A binder for this site on the DNA polymerase III beta sliding clamp C-terminal domain-containing protein of an Acidimicrobiia bacterium has to cover nonpolar side chains while satisfying the charges and backbone groups beside them. Burying the former is favorable, but burying the latter without a partner is costly. The binder here is a nanobody, numbered sequentially along its chain, as is the target. All structures and outcomes below are computed predictions, and none has been tested experimentally.

Target sequence: MEFDKDRLLEAVGRAAVVADEHVPVRLQITGDGVEMSVSRSDLGEEVEPLDGAVSGELDELKIAFNVRYLQDGINAVPGPRIRMEVKDSNRPSIIRADGSDSFRYLLMPVRV

Starting nanobody: QVQLVESGGGSVQAGGSLRLSCAASGVTSSINVMGWFRQAPGKQREFVAAILVGDGDTYYADSVKGRFTITRDNAKNTMYLQMDSLKPEDTAVYYCNAQARDSSGRMQPYWGQGTQVTVSS

Predicted starting complex, target first:
Amino acid sequence: MEFDKDRLLEAVGRAAVVADEHVPVRLQITGDGVEMSVSRSDLGEEVEPLDGAVSGELDELKIAFNVRYLQDGINAVPGPRIRMEVKDSNRPSIIRADGSDSFRYLLMPVRV
Amino acid sequence: QVQLVESGGGSVQAGGSLRLSCAASGVTSSINVMGWFRQAPGKQREFVAAILVGDGDTYYADSVKGRFTITRDNAKNTMYLQMDSLKPEDTAVYYCNAQARDSSGRMQPYWGQGTQVTVSS
């Protein structure tokens, strides 16, 4: 997945207001795009499409992150573009950056 | 500010074993994850293994699962990678990695200088 850093931070920031510190942020990833959601028992489900490009051989992937860990990882990226390599809940996701071949940030998913 | 020092690299024959160590020093209380990456000549740096500092959960790349074991000694702030059943394809520079807060409070990845592992057939 590839994103603009500032736009992704804004979307995750909106989710962080809803997510609370204990409610995970969920991503549904398909070849058509990425949808971010937060489900709270007191507010229902908030859903937002993310403006990002998806690559690879995926029918569908569902993965969840702690919102604070996600924000920390995005904030760590040097430069304006973010690449995320996502596999499954049993493996770390990796945040990478354009303009730095060595930048690797491990983002641990919430296990379901 | 975290400094990482790798050791234990070297040359072995295929089927052999090596144990890598990574000692962390400096402001280590904010480290939440430690791991190993490797880079073969002409290739991108790739993930090998990681361990969560809090609960000790471990993660492995498919190419090393069942052959490599990551462990951590909390008291020494030292991480280990036991590499068994080594193959020529494992030849690379191995980098220690930790994620910790910098002086501004932002999480950052920190890297060691790397240690060479060479596996000959």
């Amino acid at each position: 997945m590839e994103f603009d850093k500032d736009r992704l931070l804004e979307a995750v920031g909106r989710a962080a207001v809803v997510a609370d510190e204990h409610v995970p942020v969920r991503l549904q990833i398909t070849g058509d795009g990425v949808e971010m959601s937060v489900s709270r028992s007191d507010l229902g489900e908030e859903v937002e499409p993310l403006d990002g490009a998806v690559s690879g051989e995926l029918d569908e992937l569902k993965i969840a992150f702690n919102v604070r860990y996600l924000q920390d990882g995005i904030n760590a990226v040097p430069g304006p573009r973010i690449r995320m390599e996502v596999k499954d809940s049993n493996r770390p996701s990796i945040i990478r950056a354009d303009g730095s071949d060595s930048f690797r940030y491990l983002l641990m998913p919430v296990r379901v | 500010q975290v400094q990482l020092v790798e050791s234990g690299g070297g040359s072995v024959q295929a089927g052999g074993s090596l144990r890598l160590s990574c000692a962390a020093s400096g402001v280590t209380s904010s480290i939440n994850v430690m791991g190993w990456f490797r880079q073969a000549p002409g290739k991108q740096r790739e993930f090998v293994a990681a361990i969560l500092v809090g609960d000790g959960d471990t993660y492995y790349a498919d190419s090393v699962k069942g052959r490599f074991t990551i462990t951590r000694d909390n008291a020494k702030n030292t991480m280990y990678l036991q590499m068994d059943s080594l193959k020529p394809e494992d030849t690379a520079v191995y980098y220690c990695n930790a994620q910790a807060r910098d002086s501004s409070g932002r999480m950052q990845p920190y890297w060691g200088q790397g240690t060479q592992v060479t596996v000959s057939s």

The site comprises a helix bearing target Y69 to A76, a loop at N90 to P92, and a strand and its flanking loops from F103 to R111. The nanobody initially meets it with CDR2, CDR3 and a face of its framework. Every swap is in the binder, and each mutant is compared with the template, the best design up to that point.

The first mutant carries Q108N, which shortens a CDR3 glutamine that only grazes target A76 and Y105. If this swap is made, the binder is predicted to bind far worse. No reliable pose emerges, and the glutamine's marginal contacts do not explain so large a loss.

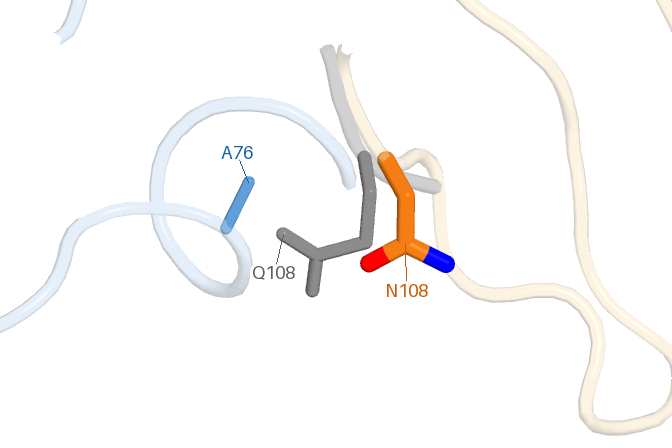
Q108N near target A76, overlaid on the template's pose, with the old side chain gray, the new one orange and target residues blue. These views use one predicted model apiece and draw its polar contacts as dashes; the discussion ignores those that don't recur across predictions.

R106N replaces a CDR3 arginine that hydrogen-bonds to the backbone of target N75 but also lies near the like charge of target K5. The binder with this swap is predicted to underperform the template. The asparagine finds no lasting contact, so the lost hydrogen bond may outweigh any relief from repulsion.

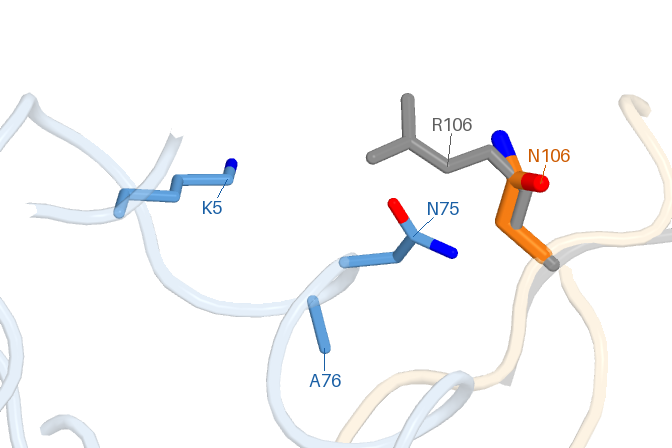
R106N with target K5, N75 and A76.

Next is Q99A, at a CDR3 glutamine that rests against target Y105 and L106 and hydrogen-bonds to the L106 backbone. The resulting binder is computed to be much looser than the template. It has no dependable placement, presumably because a methyl group can neither fill the space along the strand nor offer a polar partner.

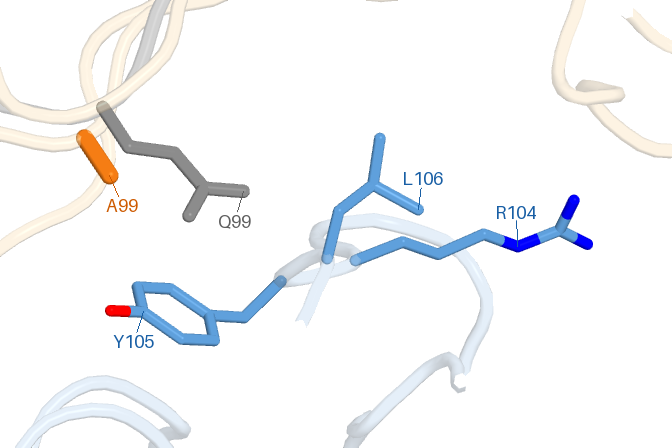
Q99A with target R104, Y105 and L106.

L52F enlarges the CDR2 leucine that lies against target M108. Predicted affinity after this swap stands far below that of the template. The binding mode becomes uncertain. Aromatic rings often pair well with methionine, but this position may lack room for one.

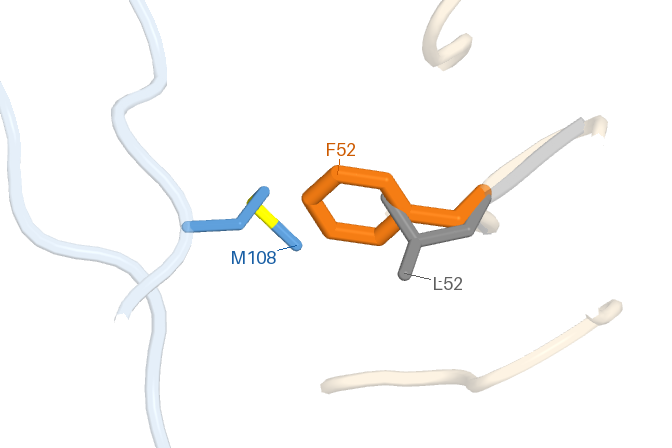
L52F beside target M108, overlaid on the template's pose.

R101F puts an aromatic ring in place of the CDR3 arginine that forms a salt bridge with target D72. It likely makes a far looser binder, by prediction. No convincing complex forms. Phenylalanine cannot pair with a carboxylate and could leave the aspartate covered but uncompensated.

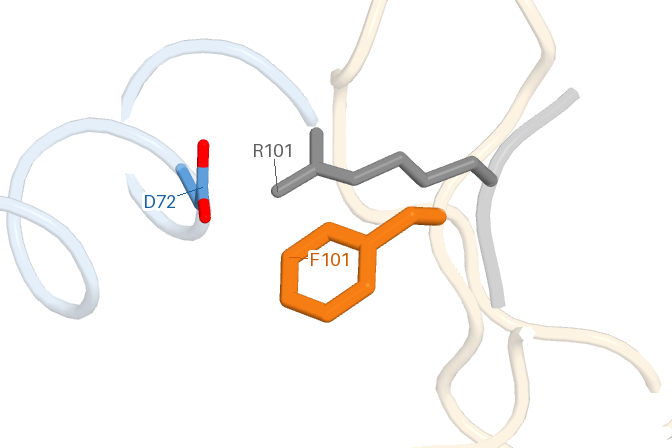
R101F beside target D72, overlaid on the template's pose.

Y59L alters the CDR2 tyrosine that spans target N90, R91, P92, M108 and R111. If it is made, the binder is expected to bind far worse. The mutant has no well-defined pose. Leucine is hydrophobic, but probably lacks the flat face needed to bridge these two segments of the target.

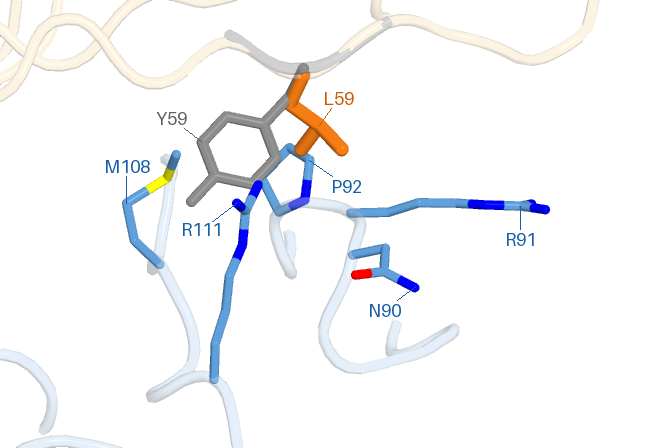
Y59L among target N90, R91, P92, M108 and R111, overlaid on the template's pose.

L52G and Y59E together remove the leucine on target M108 and substitute an acid for the tyrosine near target R91 and R111. This binder is predicted to underperform the template by a wide margin. Its placement is unreliable. The nearby arginines seemingly cannot make up for the lost nonpolar surface, although the two swaps cannot be judged separately.

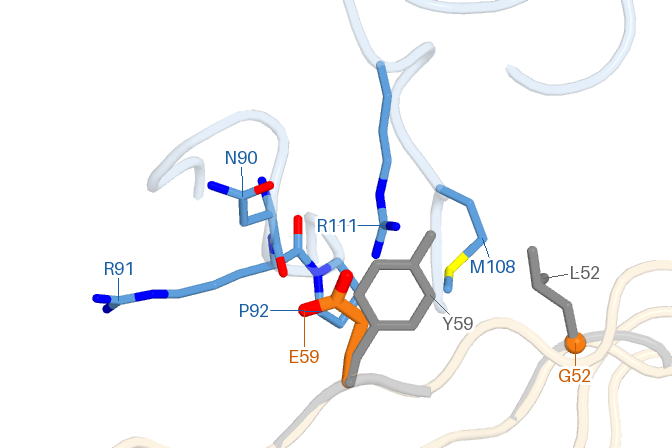
L52G and Y59E with target N90, R91, P92, M108 and R111, overlaid on the template's pose.

The next swap is L52N, which turns the leucine against target M108 into an amide of similar length. The result is a binder modelled as tighter than the template. N52 itself only brushes the methionine, but binder N32 and M107 now reach target Y69, and M107 gains a backbone hydrogen bond with target D72. Binder R106 is no longer close to target K5, while binder F47 loses target P92 and binder Y59 loses target R91. The slightly smaller residue may let the nanobody settle toward the helix. L52N is carried forward.

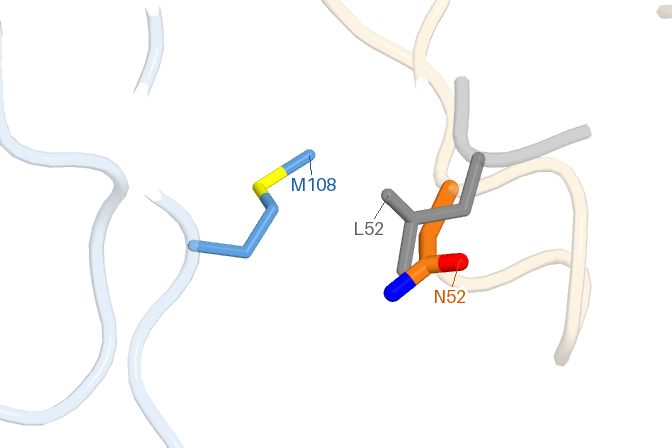
L52N beside target M108.

D57W replaces the CDR2 aspartate that forms a salt bridge with target R111. Computed affinity after the swap stands far below that of the template. No trustworthy pose remains. Tryptophan can stack on arginine, but here that apparently does not offset the lost charge pair or the added bulk.

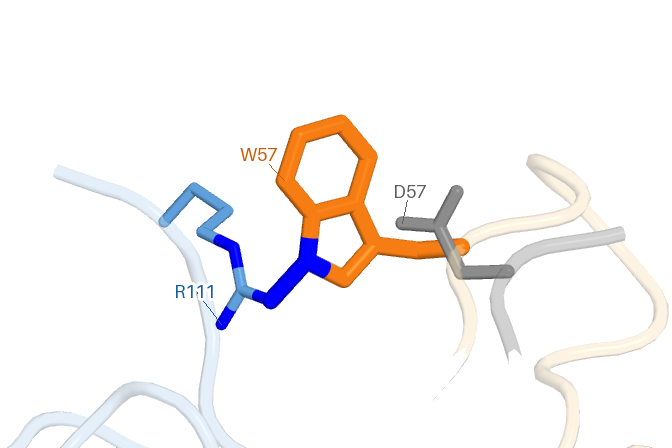
D57W beside target R111.

V33N and Y59F come together. The CDR1 valine touches target L106 and M108, and the tyrosine now touches target P92 and M108. The pair likely makes a tighter binder, according to the prediction. N33 hydrogen-bonds to the backbone of target L106 while staying against M108, and F59 covers target N90, P92, M108, P109 and R111. Binder A50 and N52 close onto target M108, and binder F47 regains target P92. Three hydrogen bonds disappear, from binder Q44, R45 and Q99 to target R96, R104 and L106, respectively. The new backbone partner and a ring seated more fully without its hydroxyl could each contribute. Both swaps enter the template.

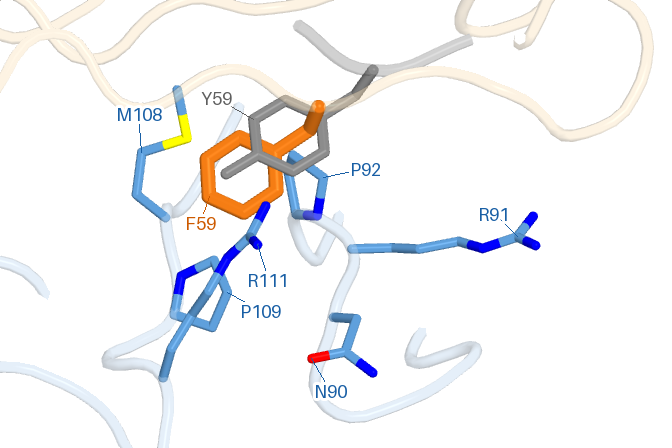
Y59F among target N90, R91, P92, M108, P109 and R111.

F59V and N97V place valines at that broadly engaged phenylalanine and at a CDR3 asparagine that skims target L106. If both are made, the binder is predicted to bind far worse. It adopts a different pose, with V59 on target S102 and V97 on target P78 and F103. Losing the ring may release the original arrangement, although N97V could share responsibility.

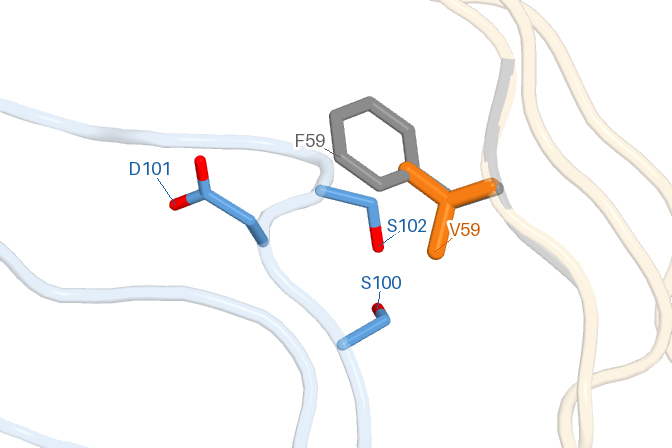
F59V with target S100, D101 and S102, the template overlaid on the mutant's pose.

N32M and F59Y change the CDR1 asparagine against target Y69 and restore the hydroxyl to the ring between target P92 and M108. This binder is expected to underperform the template. M32 still touches target Y69, but Y59 no longer reaches target P109 or R111, and binder A50 leaves target M108. Hydrogen bonds return between binder Q44 and target R96 and between the binder M107 backbone and target D72. Poorer seating of the ring is a plausible cause, but neither swap is isolated.

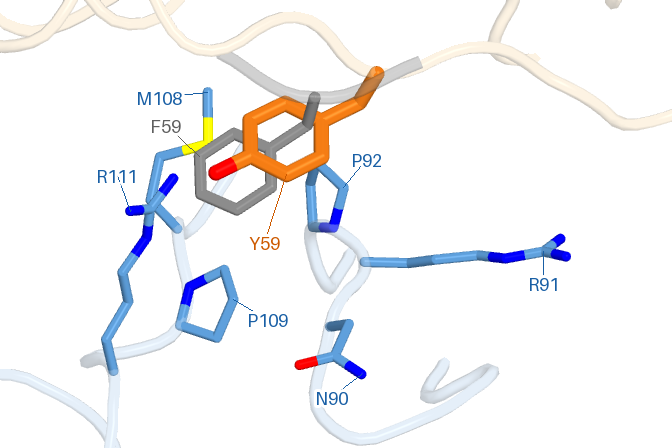
F59Y among target N90, R91, P92, M108, P109 and R111.

R106N is evaluated again, now that the arginine makes only glancing contact with target N75. The resulting binder is predicted to be about as tight as the template. The asparagine again has no persistent partner, but this time there is no hydrogen bond to lose, which may account for the difference. The template keeps R106.

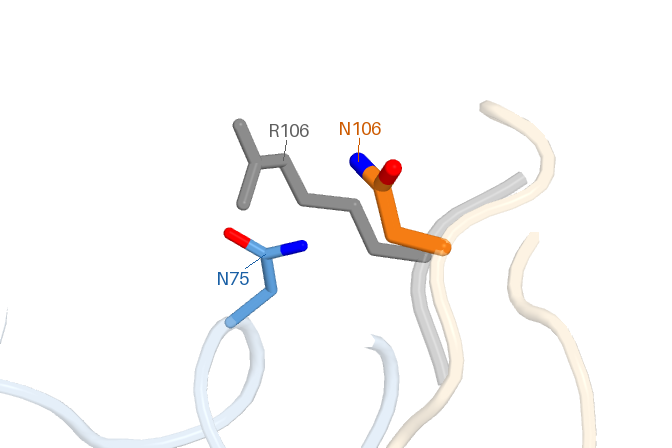
R106N near target N75.

N52M lengthens the CDR2 side chain that lies against target M108. Modelled affinity after this swap stands far below that of the template. The pose becomes indeterminate. Together with the phenylalanine and leucine results, this suggests that the position suits a compact polar residue better than a larger hydrophobic one.

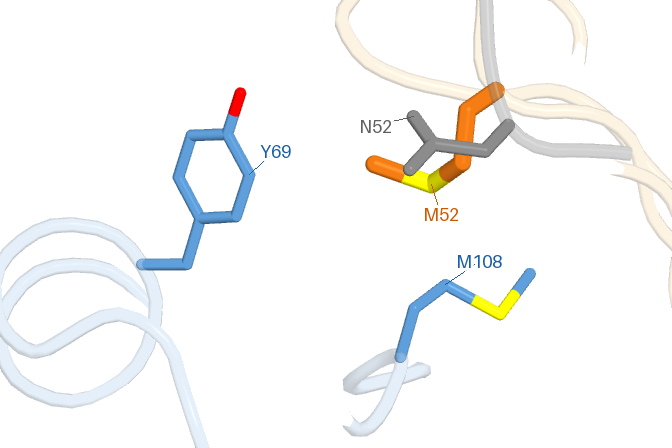
N52M with target Y69 and M108.

R106L makes the arginine at the edge of target N75 hydrophobic. In the prediction, it likely makes a much looser binder. The leucine holds no consistent contact, and binder N52 loses target M108. Local contacts hardly explain this. Since asparagine is tolerated on the same template, CDR3 may need a polar residue here to keep its shape.

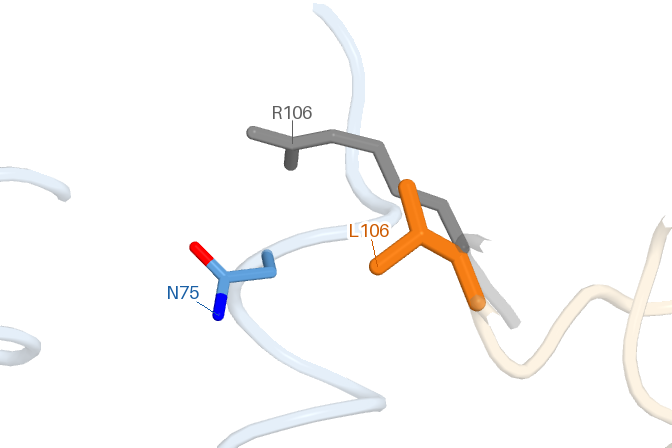
R106L near target N75.

P109E replaces the CDR3 proline that nestles against target F103, R104 and Y105. If it is made, the binder is computed to bind far worse. No credible pose is found. Glutamate probably both relaxes the loop and brings a charge against aromatic surface, despite the neighboring arginine.

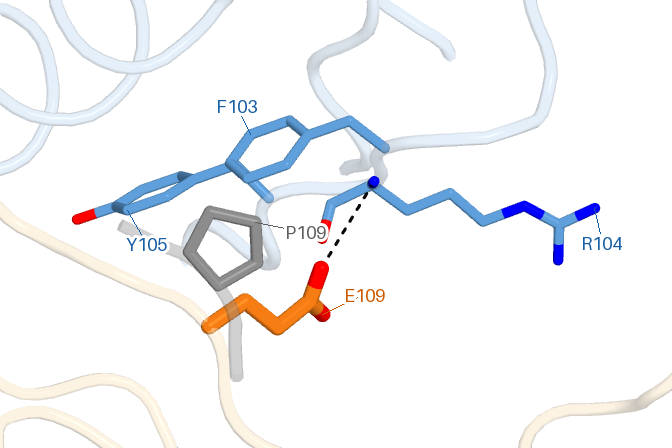
P109E with target F103, R104 and Y105.

F59T puts a small polar residue in place of the ring that contacts target N90, P92, M108, P109 and R111. The binder with this swap is predicted to fall far short of the template. It lacks a reliable pose, like the earlier leucine mutant, which supports the inference that this patch needs a broad aromatic face.

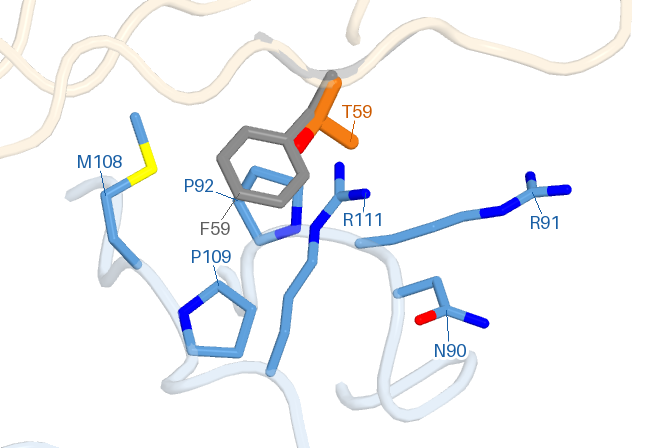
F59T among target N90, R91, P92, M108, P109 and R111, overlaid on the template's pose.

The swap evaluated next is N32R, at the CDR1 asparagine resting on target Y69. The resulting binder is predicted to be tighter than the template. R32 keeps the tyrosine contact and adds a salt bridge to target D72. Binder D57 also lies more closely against target R111, and binder Q99 recovers its hydrogen bond to the target L106 backbone. Arginine seems suitable because it is long enough to lie along the ring and still deliver a charge to the aspartate. N32R is carried forward.

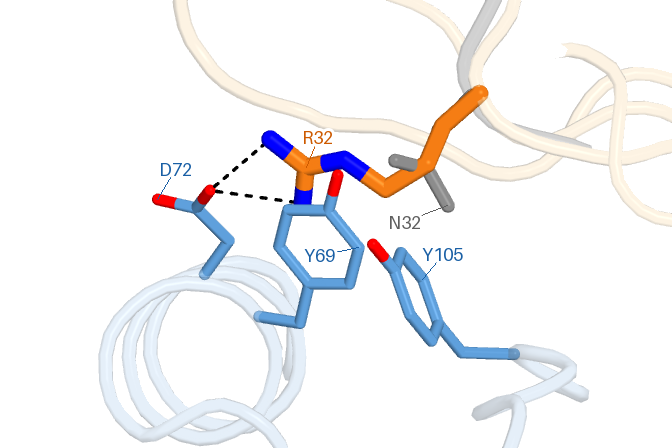
N32R with target Y69, D72 and Y105.

F59Y and M107I add a hydroxyl to the ring on target P92 and M108 and introduce branching at the CDR3 methionine against target D72 and Y105. Expected affinity after these swaps stands far below that of the template. The complex is no longer well defined. The hydroxyl may disturb the ring's fit, or isoleucine may lack methionine's reach and flexibility; the pair does not distinguish these explanations.

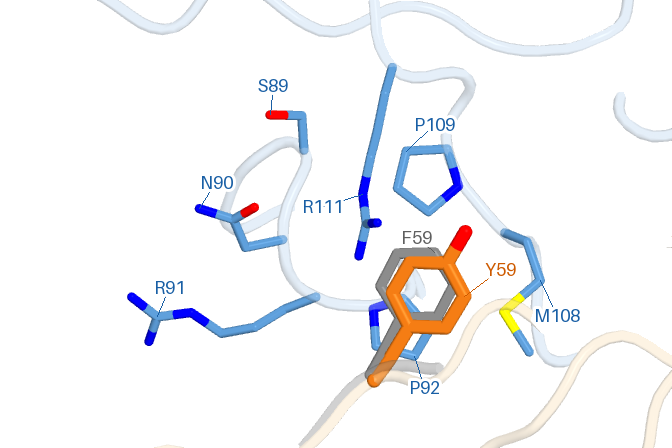
F59Y among target S89, N90, R91, P92, M108, P109 and R111.

The best design overall carries N32R, V33N, L52N and Y59F. It is predicted to bind far better than the starting nanobody, and its interface is modelled with confidence.

Final nanobody: QVQLVESGGGSVQAGGSLRLSCAASGVTSSIRNMGWFRQAPGKQREFVAAINVGDGDTFYADSVKGRFTITRDNAKNTMYLQMDSLKPEDTAVYYCNAQARDSSGRMQPYWGQGTQVTVSS

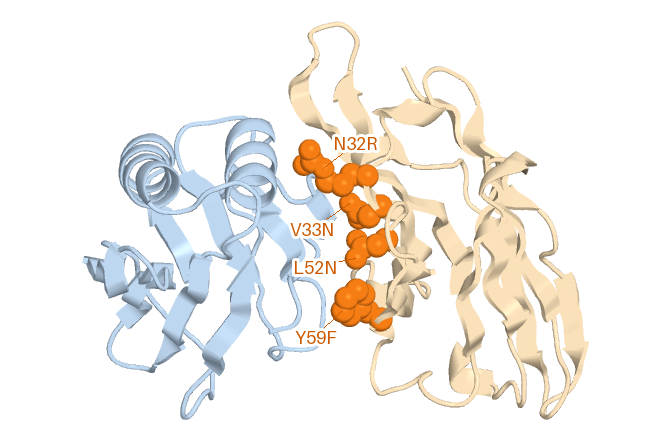
The final complex, with the target pale blue, the binder pale orange and the side chains that differ from the start as orange spheres.

The predictions favor an aromatic ring at binder position 59, between target P92 and M108. Phenylalanine appears preferable to tyrosine, although that exchange is never made alone. Beside it they favor a compact asparagine at 52. The target strand is best served by the amides of binder N33 and Q99, which hydrogen-bond to the L106 backbone, and by binder P109 against target F103 to Y105. Binder F37, F47, M107 and W111 supply further packing, though none is varied on its own.

The favored charges are complementary: binder R32 and R101 toward target D72, and binder D57 toward target R111, with an untested pair between binder D62 and target R91. Binder changes to avoid are non-aromatic residues at 59, bulk at 52, truncation at 99, an acid at 109, and aromatic replacements for the salt bridges at 57 and 101. The predictions also favor keeping binder 106 polar and Q108 unchanged, even though both hardly touch the target.